# A minibinder against bacterial methylmalonyl-CoA mutase

A methionine on a surface loop marked the center of this site on bacterial methylmalonyl-CoA mutase, the target of a 63-residue helical minibinder. Every complex described here was modeled, and every binding outcome was a prediction rather than a measurement.

Target sequence: MIEKKVKVLVAKPGMDIHERGVIVLCEALKNAGAEVVYTGLWQTAGMIASAALEEDVDAIAVSVLDGNLLTIFSGIVEELKNRGISDVPIVAGGIIQDEIKPALSDLGVTGFYGPKTPLYTITEHIFERATSKNRKEVRDE

Starting binder: SREYSYEELYDIFLEAMMGKREFVTAEDYDELDDLLDAFNKDPNDQRVIQALVRVLRRIIRRQ

Computed backbone of the complex, before any changes:
Amino acid sequence: MIEKKVKVLVAKPGMDIHERGVIVLCEALKNAGAEVVYTGLWQTAGMIASAALEEDVDAIAVSVLDGNLLTIFSGIVEELKNRGISDVPIVAGGIIQDEIKPALSDLGVTGFYGPKTPLYTITEHIFERATSKNRKEVRDE
Amino acid sequence: SREYSYEELYDIFLEAMMGKREFVTAEDYDELDDLLDAFNKDPNDQRVIQALVRVLRRIIRRQ
């Protein structure tokens, strides 16, 4: 099984009409050697959790703008748990205020990436999480 | 004066945007972009939520 690619689910939940940055991330992940499953826009927590189960992903990268982030991520974590998925790392990209990062970290989000974070930093962290290295370490880039 | 939960707003958003997308005009996207920016700054502001619902229901009616 040493030839299996890291499979990353890239998801856009919520009322988010902007797709450019997530497409760039998908291409960066593919260029780094990952298999990428991109959900498309406006995915519910159930849709994301079902895709994660069906594709047997190694990591979930959630791309979202500011908004009701705690509700969004709480829902995703709950729906993953309902499907027996408890150890797939979740990272978050977008505009995420510092005030809510501890609560998101308590939910199990282990990476936070803003608009200025270099793509290679994001992809490196996702690969580290997907291969079980430093799975619990929270990074805020 | 009706208040909407996030779940109610999101359901209306999905109905509008995942229906017949060809009926979402450039003006609709511009208005949604402005209102979503305001919503993201204060997601409990019912005036912004009600404005979002009005735009989204207008889109739904056009379909």
């Amino acid at each position: 099984m040493i030839e299996k690619k890291v499979k990353v689910l890239v998801a856009k939940p919520g009322m988010d009409i902007h797709e450019r940055g997530v497409i760039v991330l998908c291409e960066a992940l593919k260029n780094a050697g990952a298999e990428v499953v991109y959900t498309g826009l406006w995915q519910t927590a159930g849709m994301i959790a079902s895709a994660a189960l069906e594709e047997d992903v190694d990591a979930i990268a959630v791309s979202v703008l500011d908004g009701n982030l705690l509700t969004i991520f709480s829902g995703i974590v709950e729906e993953l748990k309902n499907r027996g998925i408890s150890d797939v790392p979740i990272v978050a990209g977008g505009i995420i205020q510092d005030e809510i990062k501890p609560a998101l970290s308590d939910l199990g989000v282990t990476g936070f990436y803003g608009p200025k974070t270099p793509l290679y930093t994001i992809t490196e962290h996702i690969f580290e999480r997907a291969t079980s290295k430093n799975r619990k370490e929270v990074r805020d880039e | 004066s009706r208040e909407y939960s996030y779940e109610e707003l999101y359901d209306i958003f999905l109905e509008a945007m995942m229906g017949k997308r060809e009926f979402v005009t450039a003006e609709d996207y511009d208005e949604l972009d402005d209102l979503l920016d305001a919503f993201n700054k204060d997601p409990n502001d019912q005036r912004v939520i009600q404005a979002l619902v009005r735009v989204l229901r207008r889109i739904i009616r056009r379909q």

That methionine, target M15, lay between the binder's first two helices. Helix 1 also ran past target W42, while helix 2 reached target I17, H18, D66 and G67. All changes were made in the binder, each variant starting from the best design so far.

## N40->K

N40 on helix 2 lay against target D66 and G67 and hydrogen-bonded to the D66 backbone. In the prediction, the N40->K variant looked neither better nor worse than the starting binder, and it was not kept. Lysine lost the hydrogen bond and touched target L65 and D66, while binder Y6 left target T71. The new packing may have offset those losses.

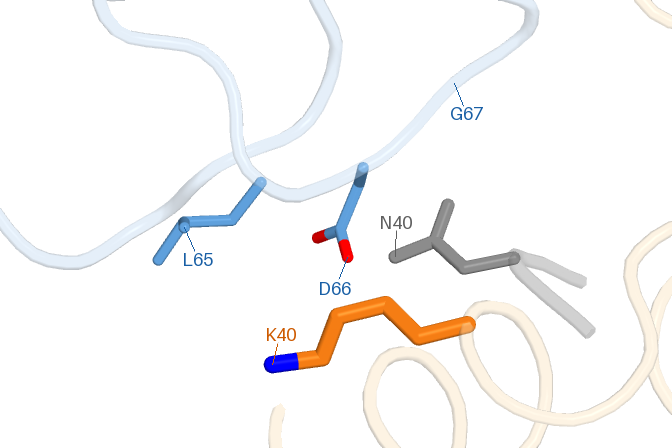
N40->K, with the old side chain in gray, the new one in orange, and target L65, D66 and G67 in blue. In every panel, a dashed line is a polar contact in that particular model; the discussion ignores those that don't recur across predictions.

## M17->Q and F39->L

M17 on helix 1 rested on target W42, and F39 on helix 2 on target M15. In terms of predicted binding, M17->Q with F39->L made the binder far inferior to the starting design. The variant could not be placed reliably on the target. Both changes plausibly weakened hydrophobic packing, but their effects could not be separated.

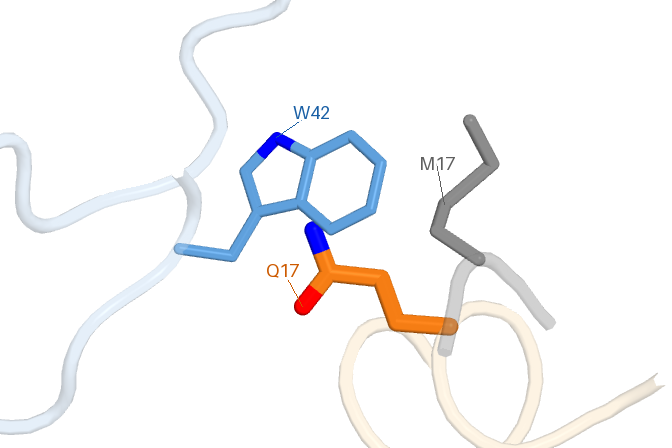
M17->Q beside target W42, overlaid on the earlier design's pose.

## R21->A

R21->A shortened a helix 1 arginine that leaned on target W42. When this change was made, predicted binding stayed about where it was, and the starting design remained the best. Alanine made no lasting contact, suggesting that the arginine had contributed little.

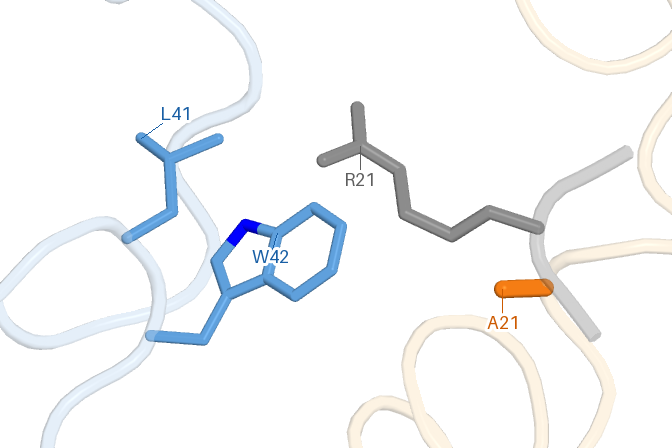
R21->A near target L41 and W42.

## Y10->F and Q50->R

Y10 on helix 1 touched target G14 and M15 and hydrogen-bonded to the target backbone at G14 and Q43. Q50 on helix 3 had no regular partner on the target. Assessed together, Y10->F and Q50->R were predicted to outperform the starting design, and both were carried forward.

F10 kept the packing without the hydrogen bonds, and R50 stayed off the interface. Binder R21 lost contact with target W42, as did binder N40 with target G67. The hydroxyl may not have repaid the cost of shedding its water, though neither change was tested alone.

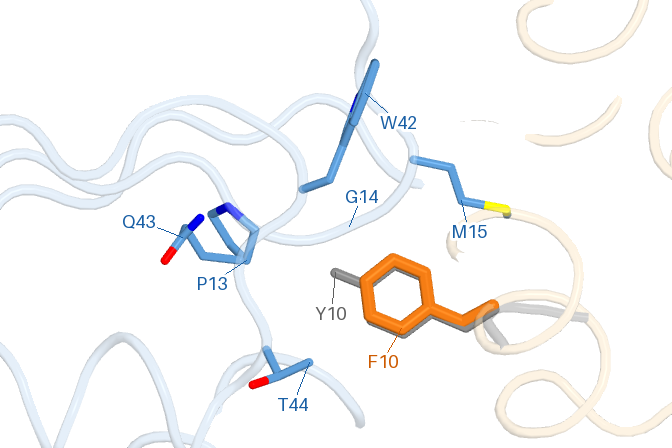
Y10->F among target G14, M15, W42 and Q43.

## L36->N

L36 on helix 2 sat against target M15 and I17. With the binder modified by L36->N, its predicted affinity fell far below that of the best design so far. No dependable bound arrangement emerged. A polar amide was probably a poor replacement for leucine against these hydrophobic side chains.

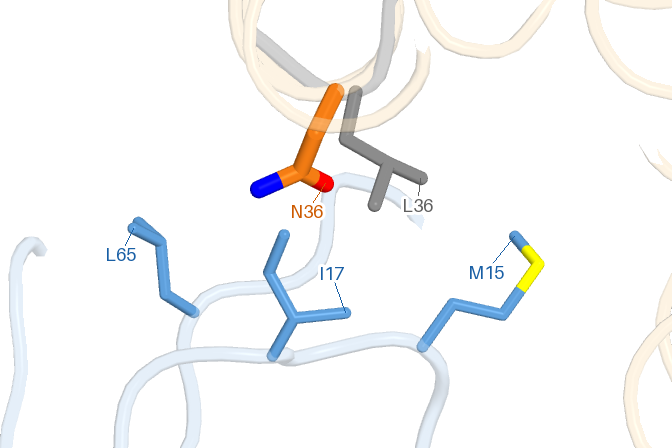
L36->N near target M15, I17 and L65, superimposed on the earlier design's pose.

## F39->Y

F39->Y added a hydroxyl to the helix 2 ring that contacted target M15. Compared with the best design so far, it produced much looser predicted binding. The binder's position was uncertain, so the cause could only be guessed: the hydroxyl may have lacked room or a hydrogen-bonding partner.

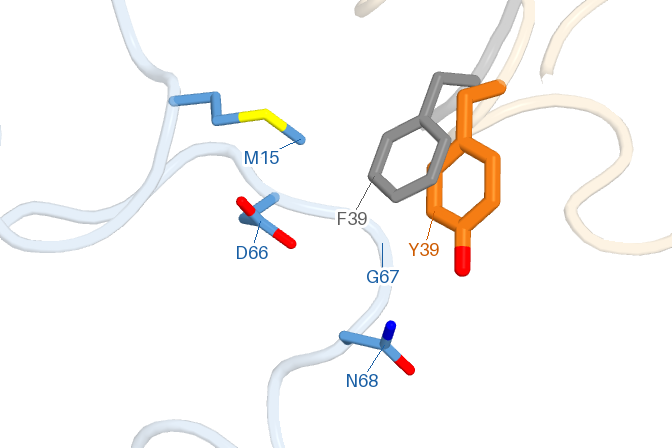
F39->Y near target M15, D66, G67 and N68, overlaid on the earlier design's pose.

## L14->R

L14 on helix 1 only grazed target W42 and T44. The L14->R variant looked like a better binder in the prediction and became the best design so far. Arginine hydrogen-bonded to the backbone of target W42 and lay along T44. Binder F10 also gained contact with target W42 and Q43, and binder N40 regained target G67. The longer side chain apparently reached a backbone acceptor that leucine could not use.

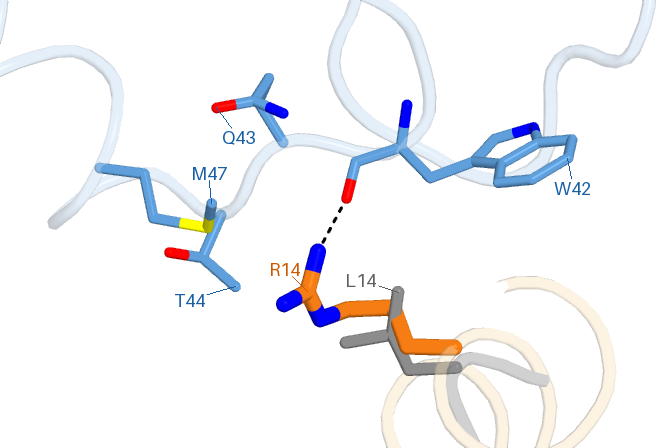
L14->R beside target W42, Q43, T44 and M47.

## L36->R

L36->R replaced the helix 2 leucine that covered target M15 and I17. For binding the target, this was predicted to leave the binder far inferior to the best design so far. No trustworthy complex was obtained. As with asparagine, the likely problem was a polar group on a hydrophobic patch, here with added length and charge.

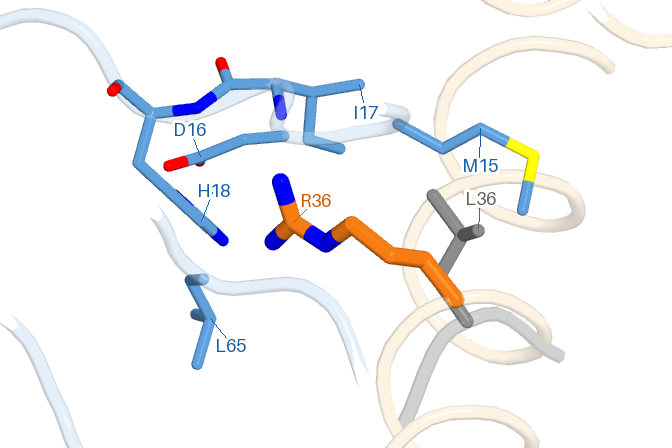
L36->R near target M15, I17 and H18, superimposed on the earlier design's pose.

## M17->W and R21->K

On helix 1, M17 touched target W42, while R21 no longer held a contact. When M17->W and R21->K were made, predicted binding went sharply down from the best design so far. The new contacts could not be established. Since alanine had been tolerated at position 21, crowding by the bulky tryptophan seemed the likelier cause, although it was not isolated.

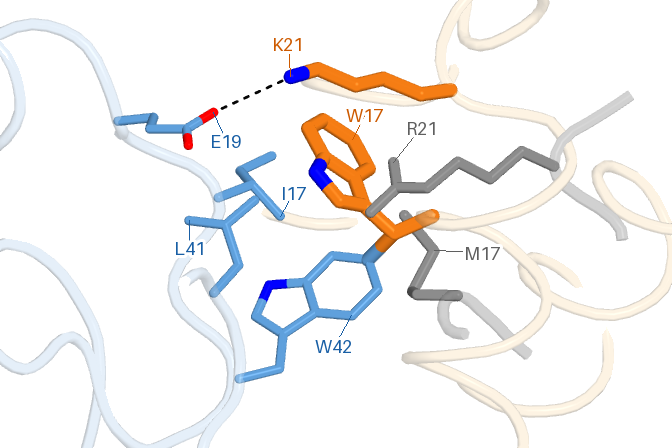
M17->W and R21->K near target I17, E19, L41 and W42.

## Y6->T and F13->Y

Both positions lay on helix 1. By this point Y6 hydrogen-bonded to target D66 and also touched N68 and I72, while F13 spanned target M15, I17 and W42. Assessed as a pair, Y6->T and F13->Y were predicted to underperform the best design so far by a wide margin. The variant found no well-defined position. Threonine may have been too short to replace the ring, the new hydroxyl at position 13 may have disturbed a nonpolar cluster, or both.

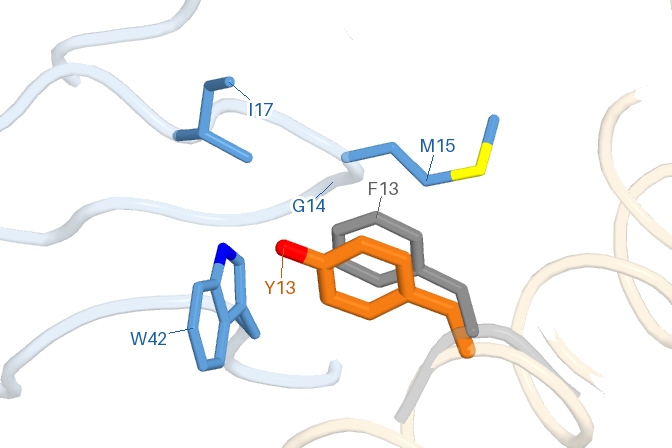
F13->Y among target M15, I17 and W42, overlaid on the earlier design's pose.

## F39->Y with R14 present

F39, still against target M15, was changed to tyrosine in the binder that now carried R14. Through this change, computed affinity fell far below that of the best design so far. This time the contacts could be read. Y39 still touched target M15 and binder R14 gained packing against target W42, but binder Y6 lost its hydrogen bond and packing with target D66, and binder L36 came off M15. Accommodating the hydroxyl seemed to displace neighboring contacts.

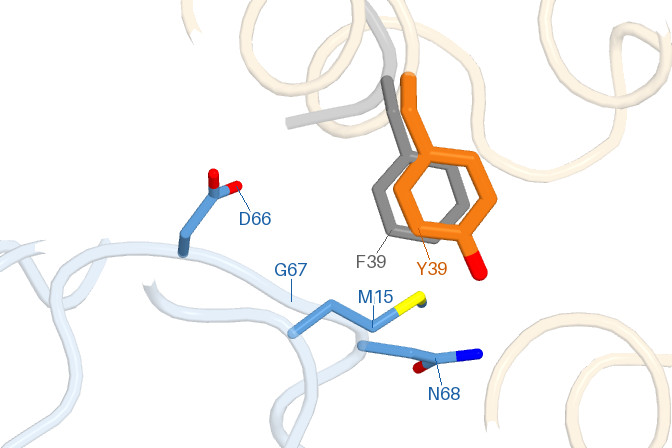
F39->Y beside target M15, D66, G67 and N68.

## M18->D

M18 on helix 1 rested against target W42. Compared with the best design so far, M18->D produced roughly equivalent predicted binding and was not adopted. Aspartate only brushed the tryptophan, which suggested that this contact was peripheral.

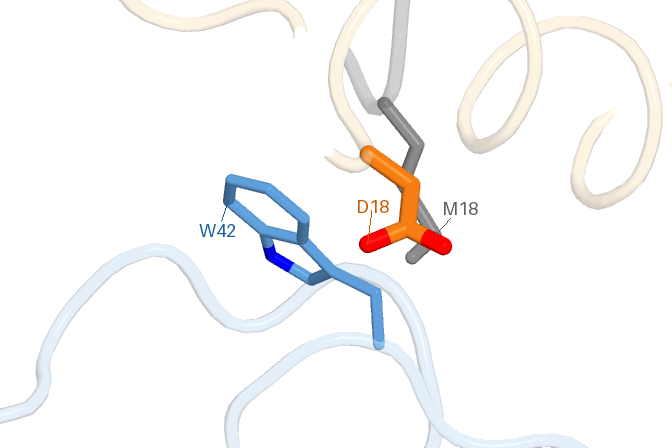
M18->D beside target W42.

## F23->L

F23 on helix 1 had no persistent contact with the target. The F23->L variant looked like a better binder when modeled, and it became the best design so far. Leucine also stayed clear of the target, so the contacts did not explain the gain.

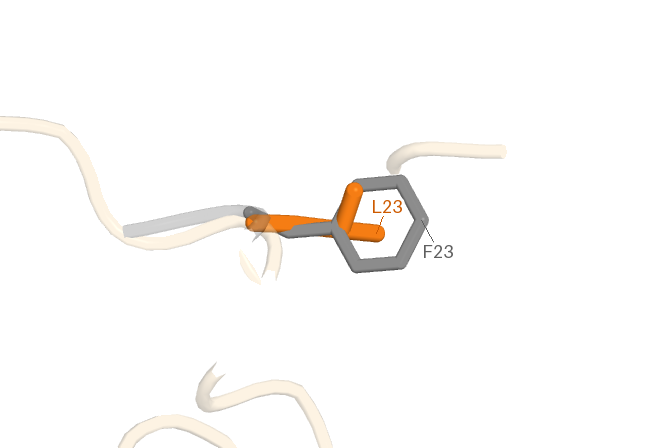
F23->L, with no target residue near enough to be drawn.

## M18->D with L23 present

M18 still touched target W42 when M18->D was made in the binder carrying L23. In terms of predicted binding, the variant was about on par with the best design so far, and methionine was retained. Aspartate did lie against W42 this time. The similar outcome either way again suggested that little depended on this contact.

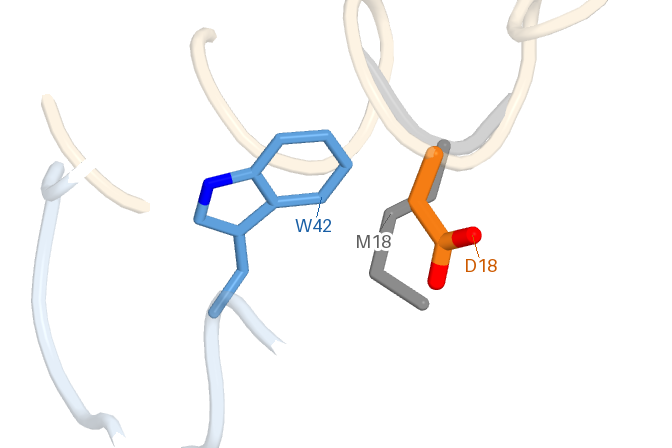
M18->D next to target W42.

## R14->V and M18->E

On helix 1, R14 hydrogen-bonded to the backbone of target W42 and lay against W42 and T44, while M18 also touched W42. When R14->V and M18->E were made, predicted binding dropped far below the best design so far. Both new side chains merely skimmed W42, the hydrogen bond disappeared, and binder F10 lost target Q43. Because position 18 had tolerated an acidic residue, losing the arginine was the more probable cause, though the pair could not prove it.

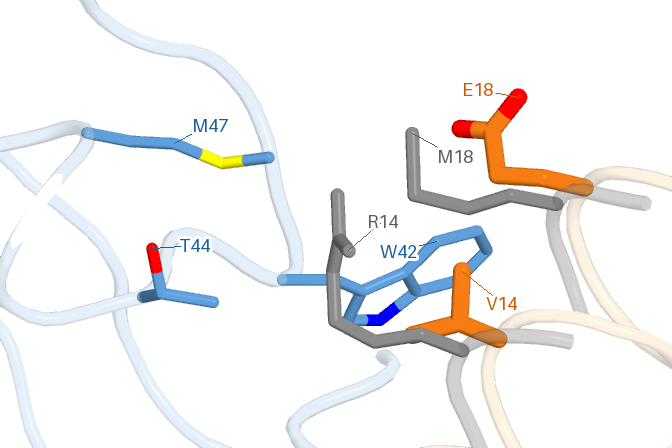
R14->V and M18->E near target W42, T44 and M47.

## M17->V and N40->H

M17 on helix 1 contacted target W42. N40 on helix 2 touched target D66 and G67, now hydrogen-bonding to the G67 backbone. On assessment, the binder with M17->V and N40->H was predicted to fall well short of the best design so far.

Valine still reached W42. Histidine lay against target L65 and D66 and bonded to the D66 backbone, while binder Y6 lost its packing there. The large loss could have come from that rearrangement or from valine, which is shorter than methionine and less suited to a helix.

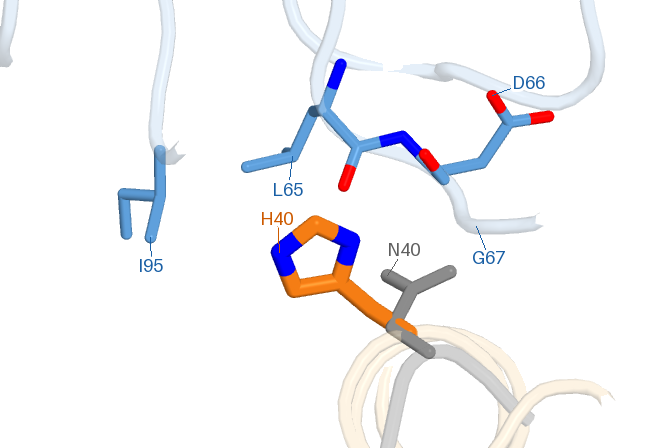
N40->H among target L65, D66, G67 and I95.

## E27->K

E27->K reversed the charge of a helix 2 residue that had no stable target contact. With this modification, predicted affinity fell below that of the best design so far, and glutamate was retained. Lysine did not engage the target either, leaving the decline unexplained by contacts.

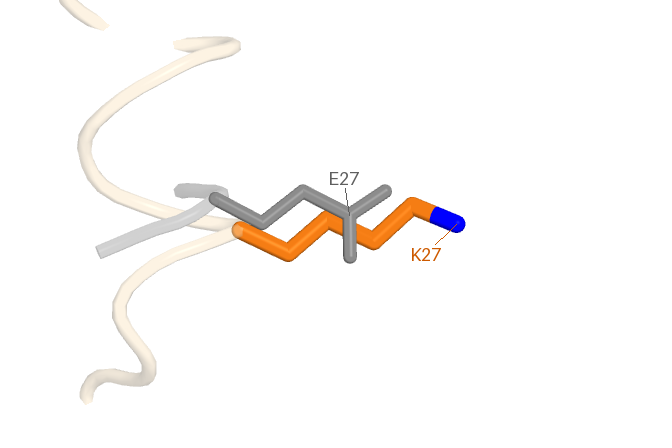
E27->K, with no target residue close enough to appear.

## Y10->F, L14->R, F23->L and Q50->R together

The best design overall was the one reached with F23->L. It carried these four changes, had a confidently modeled interface, and was predicted to bind far better than the starting binder.

Final binder: SREYSYEELFDIFREAMMGKRELVTAEDYDELDDLLDAFNKDPNDQRVIRALVRVLRRIIRRQ

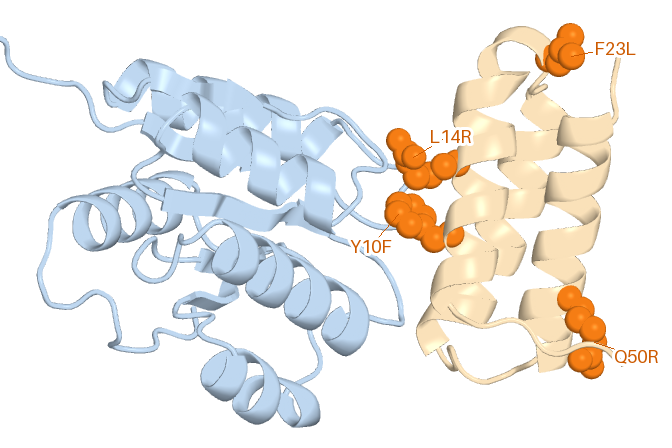
The whole final complex, with the target in pale blue, the binder in pale orange, and side chains that differ from the start as orange spheres.

## What the target wanted from a binder

The predictions favored a hydrophobic enclosure around target M15, formed by binder Y6, L9, F10, F13, L36 and F39, with F13 and L36 also covering target I17. They strongly disfavored asparagine or arginine at binder position 36 and tyrosine at 39. Binder Y6, F13 and M17 also seemed worth preserving, although they were only ever replaced as part of a pair.

Around that core, the favored design made hydrogen bonds from binder R14 to the target W42 backbone, from binder Y6 to target D66, and from binder N40 to the target G67 backbone. The long donor side chain at position 14 had the clearest support. Binder positions 18, 21 and 40 were more forgiving, accepting aspartate, alanine and lysine respectively. Outside the interface, the predictions preferred leucine to phenylalanine at binder position 23 and glutamate to lysine at 27, so residues without a target contact could not be assumed free to change.